The binder covers a long strip of the flagellar protein FliJ from Listeria, formed by two helices and the loop between them. Aliphatic and aromatic side chains run along this surface, interspersed with charged and polar ones.

Target sequence: MGTLETATAEELTQRLYRIGEEKQEVEGQQRELRRLEEEFQTHLQQKNRLLDEISHTWQKGQMAHRTTDRMLQIRKEEQGLMERFWEERETTKKAHQQLEAKEEAVYYQRKAAYEKEATS

Starting design, an 80-residue minibinder: HVSEKLLEALEKLLKASEEVYATEKSFKPGEAVDGIPSPEEMKEVKKQWAKGLALVEEFKAIILPALRRIIKAVKEMLAR

Predicted structure:
Amino acid sequence: MGTLETATAEELTQRLYRIGEEKQEVEGQQRELRRLEEEFQTHLQQKNRLLDEISHTWQKGQMAHRTTDRMLQIRKEEQGLMERFWEERETTKKAHQQLEAKEEAVYYQRKAAYEKEATS
Amino acid sequence: HVSEKLLEALEKLLKASEEVYATEKSFKPGEAVDGIPSPEEMKEVKKQWAKGLALVEEFKAIILPALRRIIKAVKEMLAR
Repeated sequence: MGTLETATAEELTQRLYRIGEEKQEVEGQQRELRRLEEEFQTHLQQKNRLLDEISHTWQKGQMAHRTTDRMLQIRKEEQGLMERFWEERETTKKAHQQLEAKEEAVYYQRKAAYEKEATS
Repeated sequence: HVSEKLLEALEKLLKASEEVYATEKSFKPGEAVDGIPSPEEMKEVKKQWAKGLALVEEFKAIILPALRRIIKAVKEMLAR
């Protein structure tokens, strides 16, 4: 909150405006992450269906061994990726919560600044 | 906010998926059997091999481009 001891009501109004812009930016990031995650879930459904069909087609010989190894590696990478999506959601959620708390704090500072200016 | 960790995980998945295509594309009909097949067994193996190759080409045509599109979107978000 910068120089809060000397901030005027007008300066605090400008800070509230900027906090509002930052909130809109974070909300946009949340929407984009949701869209990407939905797109990825569709991709997983299509991929899992095709990989299952390929695995059932090639069940004998050395092909079965190599196919199984590659499928296991893919599933490991998918699990890690799902964890990364969860982390991104949590990070943007915390950023939004912090901006809401900052907005509330600045709002009350401006109220106090108005009251001080009115009695002076 | 999109981290480079998310992009790295997506690129690892793409590489793993490309390796599936390369591995499955390289298979030959003789690798689908144990031992020495009879003429009747080889005829059936070739039918299954052709079916499997068609599925592998579908994987290349549908799955890899979809994953690359997701990666492109994430890269664009990182550039902002």

Binder helix 1 lies mainly along the target stretch from R66 to E88, while helix 2 follows the stretch from E32 to W58. The loop connecting them sits near target M63. Every structure here is predicted, and every change in binding is a model's assessment of those structures rather than a measurement. Each variant is made from, and compared with, the best design so far, called the baseline.

## Variant 1

V20T+A32I is predicted to improve binding and becomes the baseline. In helix 1, T20 keeps valine's contacts with target R70 and I74. In the loop, A32 only grazes target K60 and M63, whereas I32 rests against target W58. Binder E31, D34 and Q48 gain backbone-mediated hydrogen bonds to target Q62, G61 and W58, respectively, although target R66 loses its contacts with binder T23 and E31. A better-seated loop may explain the gain, but neither edit is tested alone.

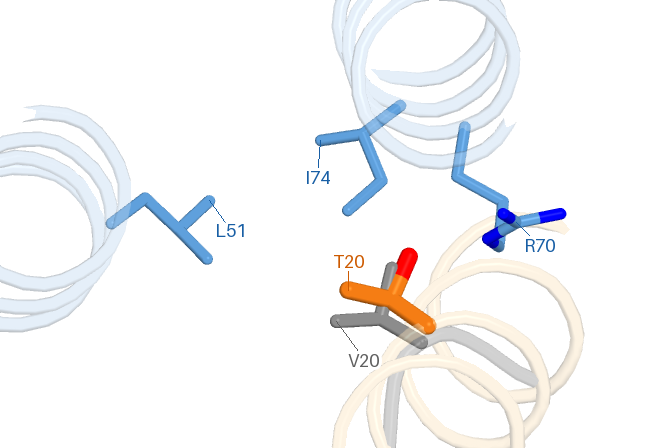
V20T beside target L51, R70 and I74, with the old side chain gray, the new one orange and target residues blue. These views use one predicted model apiece and draw its polar contacts as dashes; a bond that most other predictions lack is treated as absent in the text.

## Variant 2

E19W+I62H scores level with the baseline and is not kept. Tryptophan in helix 1 lies against target R70, which E19 scarcely reaches, while histidine in helix 2 gives up a marginal contact with target Q46. Binder T20 loses its packing on target R70, so the new ring may merely exchange one contact for another.

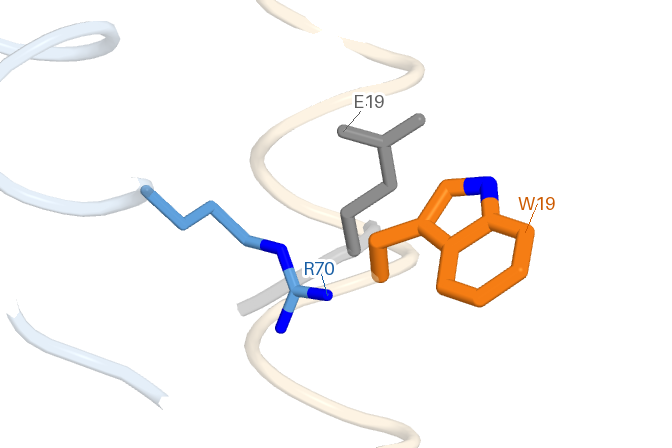
E19W next to target R70.

## Variant 3

L6F+E58M is predicted to be damaging, and the baseline stands. Near the start of helix 1, L6 fits against target R84, F85 and E88. Phenylalanine keeps the first two, leaves E88 and reaches target L36 and L81. In helix 2, M58 touches target L50 as glutamate does. The contacts offer no clear cause, though the ring may fit less comfortably than leucine.

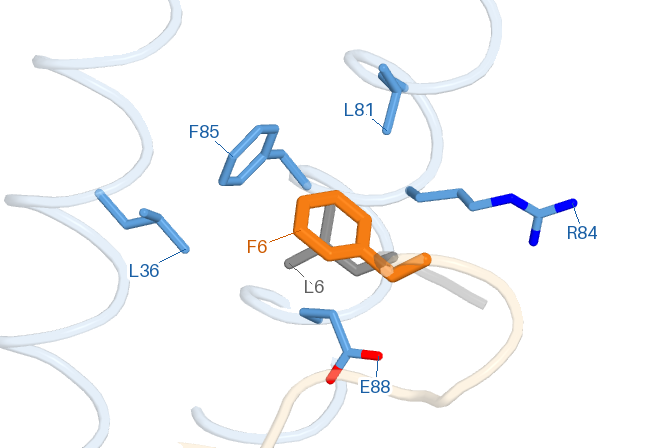
L6F among target L36, L81, R84, F85 and E88.

## Variant 4

With T23E+E24S, predicted binding is essentially unchanged, so neither edit is retained. Late in helix 1, E23 replaces a hydrogen bond to target R70 with salt bridges to target R66 and R70. Position 24 stays at the margin of the interface. The new charge pairs may only repay the cost of shedding their water.

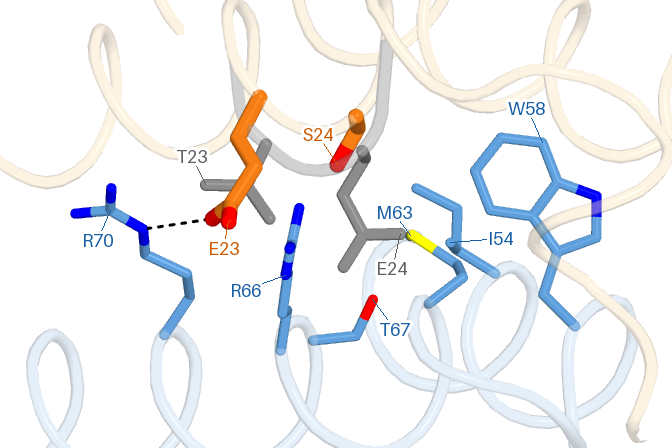
T23E+E24S with target W58, R66, T67 and R70.

## Variant 5

E19S+D34M is predicted to be tolerated, without displacing the baseline. S19 turns a faint contact with target R70 into a hydrogen bond. In the loop, methionine leans on target G61 but cannot reproduce aspartate's hydrogen bond to its backbone, and binder E31 loses its backbone bond to target Q62. The gains and losses plausibly cancel.

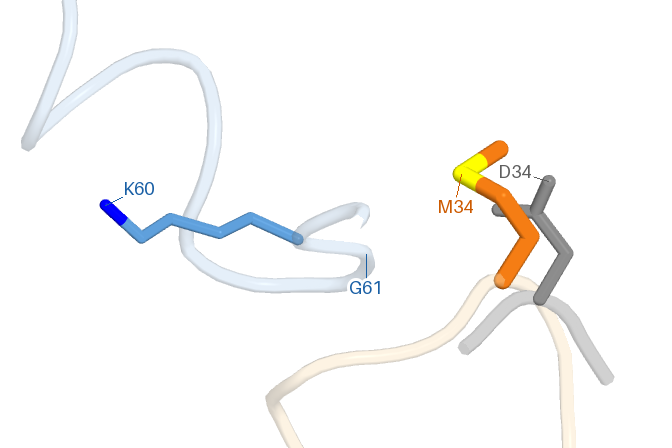
D34M beside target K60 and G61.

## Variant 6

V33S+L67S scores below the baseline and is set aside. Loop position 33 only brushes target K60 and G61 with either side chain. In helix 2, serine replaces leucine's packing against target H43 with a hydrogen bond. Both edits remove nonpolar surface, for which that bond may be poor compensation.

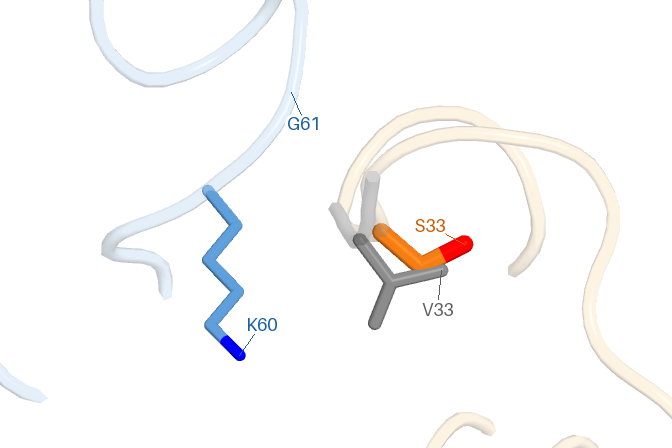
V33S near target K60 and G61.

## Variant 7

L6E+I70R is computed to be unfavorable and is dropped. E6 loses leucine's contact with target R84 and brings a negative charge close to target E88. In helix 2, binder R70 retains isoleucine's contact with target F40 but not E39. Binder H1 also loses its hydrogen bond to target Q29, and binder R80 its salt bridge to target E32. Repulsion and the burial of charge are both plausible causes.

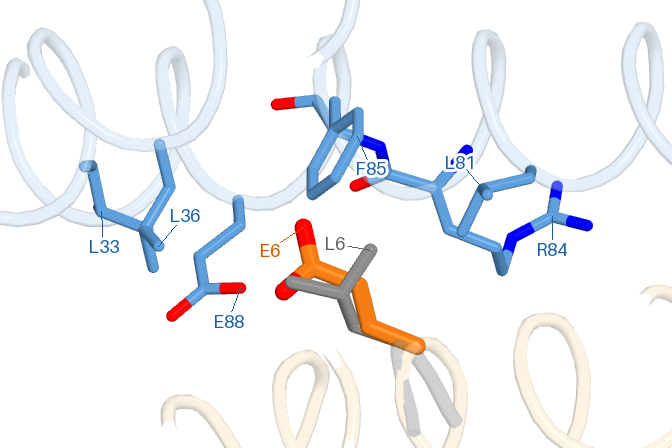
L6E among target L33, L36, L81, R84, F85 and E88.

## Variant 8

S3Y+G52L scores far below the baseline, which stays in place. Near the binder's N terminus, S3 hydrogen-bonds to target E88 through both backbone and side chain, and tyrosine keeps neither bond. In helix 2, G52 hardly meets target T57 and W58, whereas leucine presses against target I54 and M63. Binder H1, L6 and F27 lose contacts with target Q29, E88 and W58, respectively. A loosened N terminus, an awkward fit for leucine, or both could underlie the large drop.

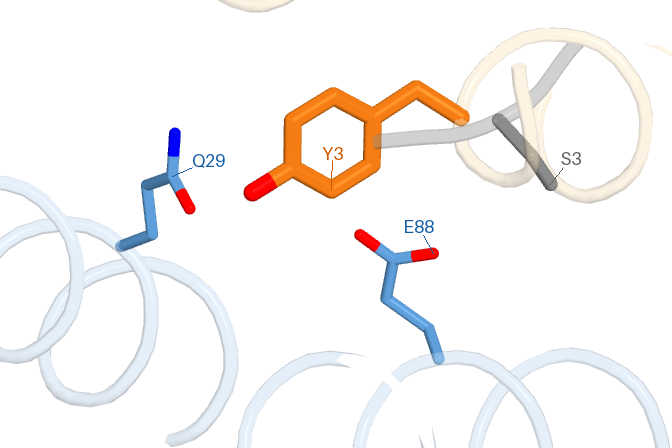
S3Y with target Q29 and E88.

## Variant 9

L10W+G52F is computed to be neutral and is not adopted. In helix 1, W10 extends leucine's contact with target L81 to F40 and F85, while F52 covers target I54, T57 and W58. Binder L13 loses target F40, and binder E31 its backbone bond to target Q62, perhaps offsetting the added packing. Bulk at position 52 can therefore be accommodated, at least in this pairing.

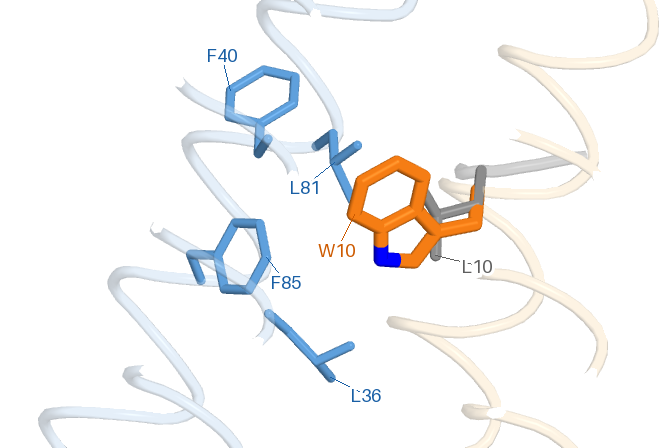
L10W among target L36, F40, L81 and F85.

## Variant 10

Q48E+I70N leaves predicted binding about the same, and the baseline holds. Position 48 in helix 2 bonds to target W58 through its backbone, which glutamate does equally well. N70 trades isoleucine's contacts with target E39 and F40 for one with L36, suggesting that a neutral polar side chain is acceptable here.

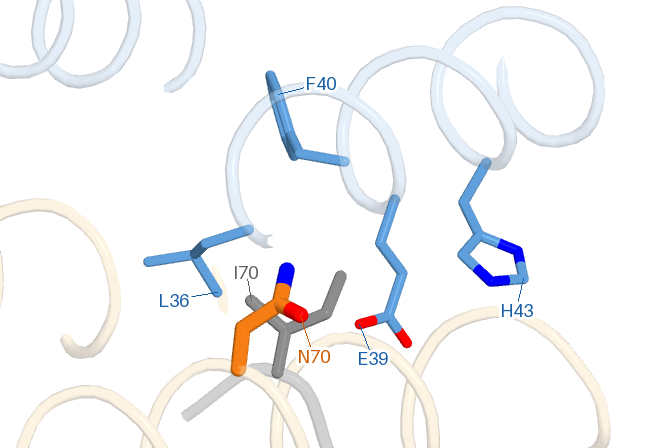
I70N with target L36, E39, F40 and H43.

## Variant 11

E24A+A66S is predicted to be advantageous, and both edits are carried forward. Alanine removes a charged side chain that only skims target I54, W58 and T67. In helix 2, S66 forms a hydrogen bond to target H43, which A66 hardly reaches. Binder L13, T23 and I62 gain packing against target I74, R66 and Q46, respectively. Since shortening E24 brings no gain in variant 4, the new bond is an attractive explanation, though it is not isolated.

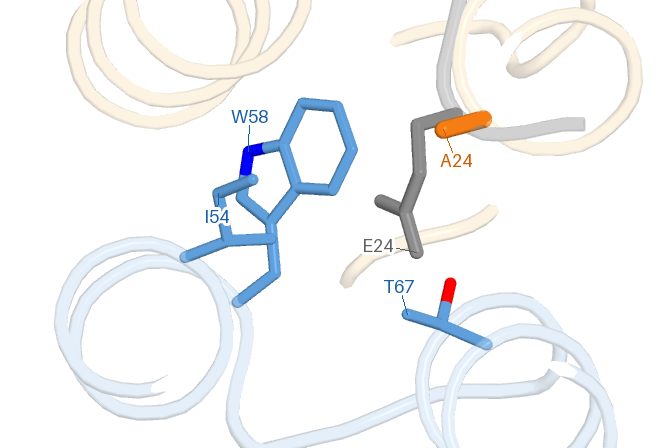
E24A near target I54, W58 and T67.

## Variant 12

With F27A+I70M, predicted binding is improved, giving a new baseline. In the loop, A27 keeps phenylalanine's contact with target M63 and meets target W58 in place of R66. M70 retains target E39 and F40 and adds L36 and H43, as might be expected of a longer, flexible nonpolar chain. Binder A16, E31 and L53 also gain contacts with target I74, M63 and W58, respectively. Fuller packing around methionine and a closer approach of the loop could each contribute.

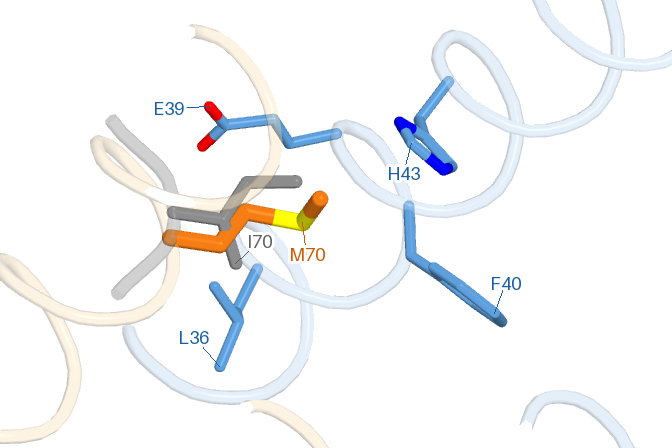
I70M with target L36, E39, F40 and H43.

## Variant 13

Q48K+K51N scores on a par with the baseline and is not kept. K48 preserves the backbone hydrogen bond to target W58, again suggesting that this side chain matters little. One helical turn along, N51 largely gives up lysine's contact with target T57, at no evident cost.

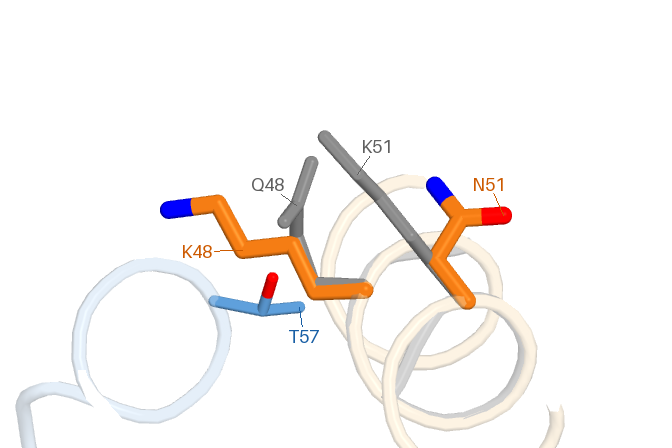
Q48K+K51N beside target T57.

## Variant 14

S3R+D34H is predicted to be tolerated, leaving the baseline as it is. R3 substitutes a salt bridge for serine's hydrogen bonds to target E88, and binder V2 settles against target E87 and E88. H34 exchanges the hydrogen bond to target G61 for contact with target K60. Binder H1 and L6 lose the same contacts as in variant 8, so those losses alone seem unlikely to explain that earlier drop. Unlike tyrosine, arginine maintains a polar link to target E88.

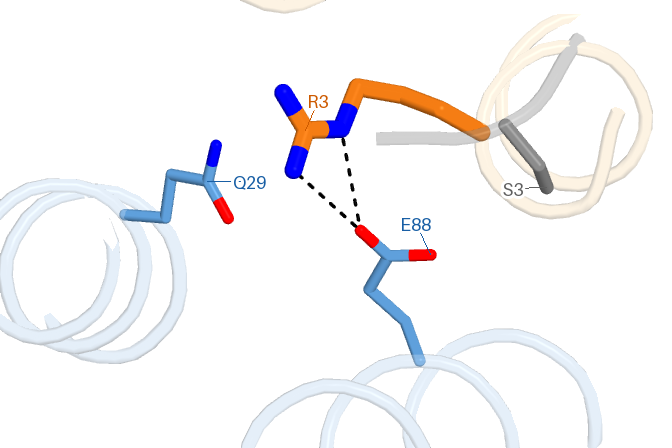
S3R with target Q29 and E88.

## Variant 15

E31D+M77L makes no appreciable difference to predicted binding and is not retained. D31 keeps the backbone bonds to target Q62 and M63, which do not require glutamate's length. Near the end of helix 2, leucine rests on target E32 just as methionine does.

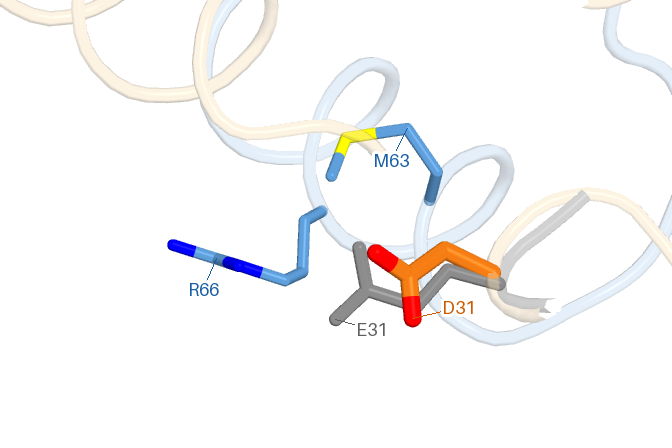
E31D beside target M63 and R66.

## Variant 16

E31D+L53M is computed to be neutral, so the baseline remains. D31 again preserves the loop's backbone bonds, and in helix 2 M53 takes over leucine's contact with target W58. Binder V56 loses its packing against target I54, but these conservative exchanges appear otherwise equivalent.

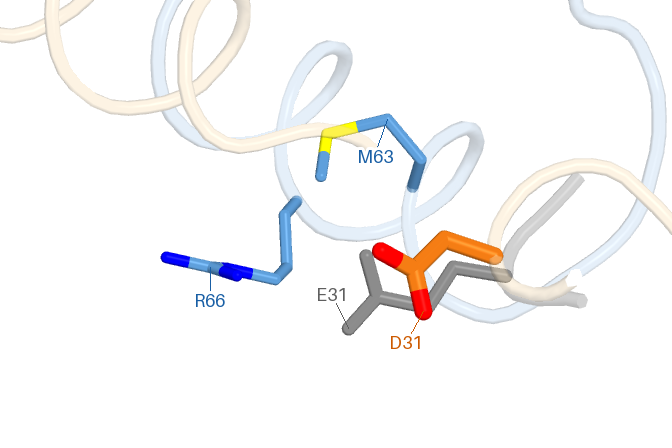
E31D with target M63 and R66.

## Variant 17

A16V+S17N scores about the same as the baseline and is not adopted. Midway along helix 1, V16 adds target E77 to alanine's contact with target I74, and N17 engages I74 more fully than serine does. Binder L13 loses that same partner, so packing seems mostly redistributed.

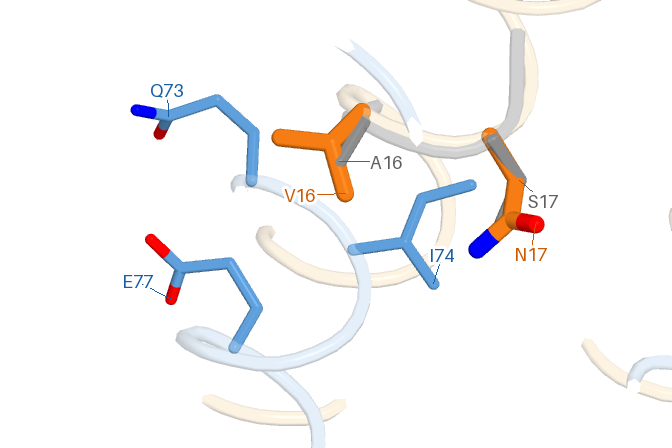
A16V+S17N near target Q73, I74 and E77.

## The final design and the target's preferences

The best design is variant 12, which carries V20T+E24A+F27A+A32I+A66S+I70M. It scores far above the starting design, and its interface is predicted with confidence.

Final sequence: HVSEKLLEALEKLLKASEETYATAKSAKPGEIVDGIPSPEEMKEVKKQWAKGLALVEEFKAIILPSLRRMIKAVKEMLAR

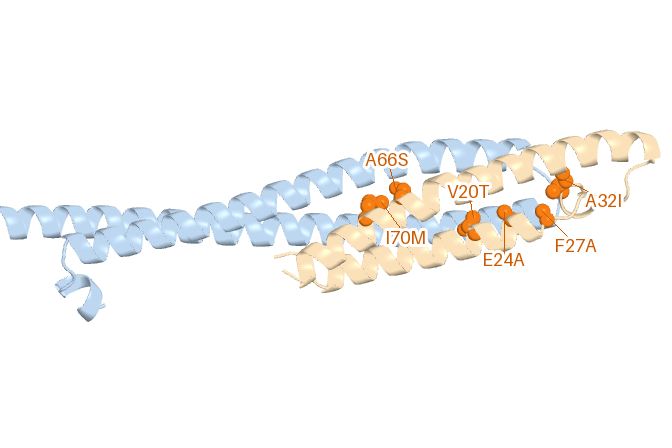
The final complex, with the target pale blue, the binder pale orange and side chains that differ from the start as orange spheres.

Because the edits come in pairs, preferences at single positions remain inferences. The predictions favor a nonpolar face on each binder helix. On helix 1, L6, A9, L10, L13 and A16 cover the target patch containing I74, L81 and F85. On helix 2, L55, V56, F59, I63 and L67 follow the target from I54 to H43, and flexible M70 spans target L36, E39, F40 and H43. In the binder loop, a small residue at 27 and a larger aliphatic one at 32 suit target W58 and M63.

The favored polar contacts come from short side chains: binder S3 to target E88, T23 to target R70, and S66 to target H43. Binder E19 and R69 add salt bridges to target R70 and E39, while position 24 needs no more than alanine. Binder positions 31 and 48 bond through the backbone and accept the substitutions tried.

The predictions give little reward for simply adding bulk or salt bridges. They disfavor the variants that place an aromatic or acidic residue at binder position 6, arginine at 70, or serines at 33 and 67, and most strongly the pairing of tyrosine at 3 with leucine at 52.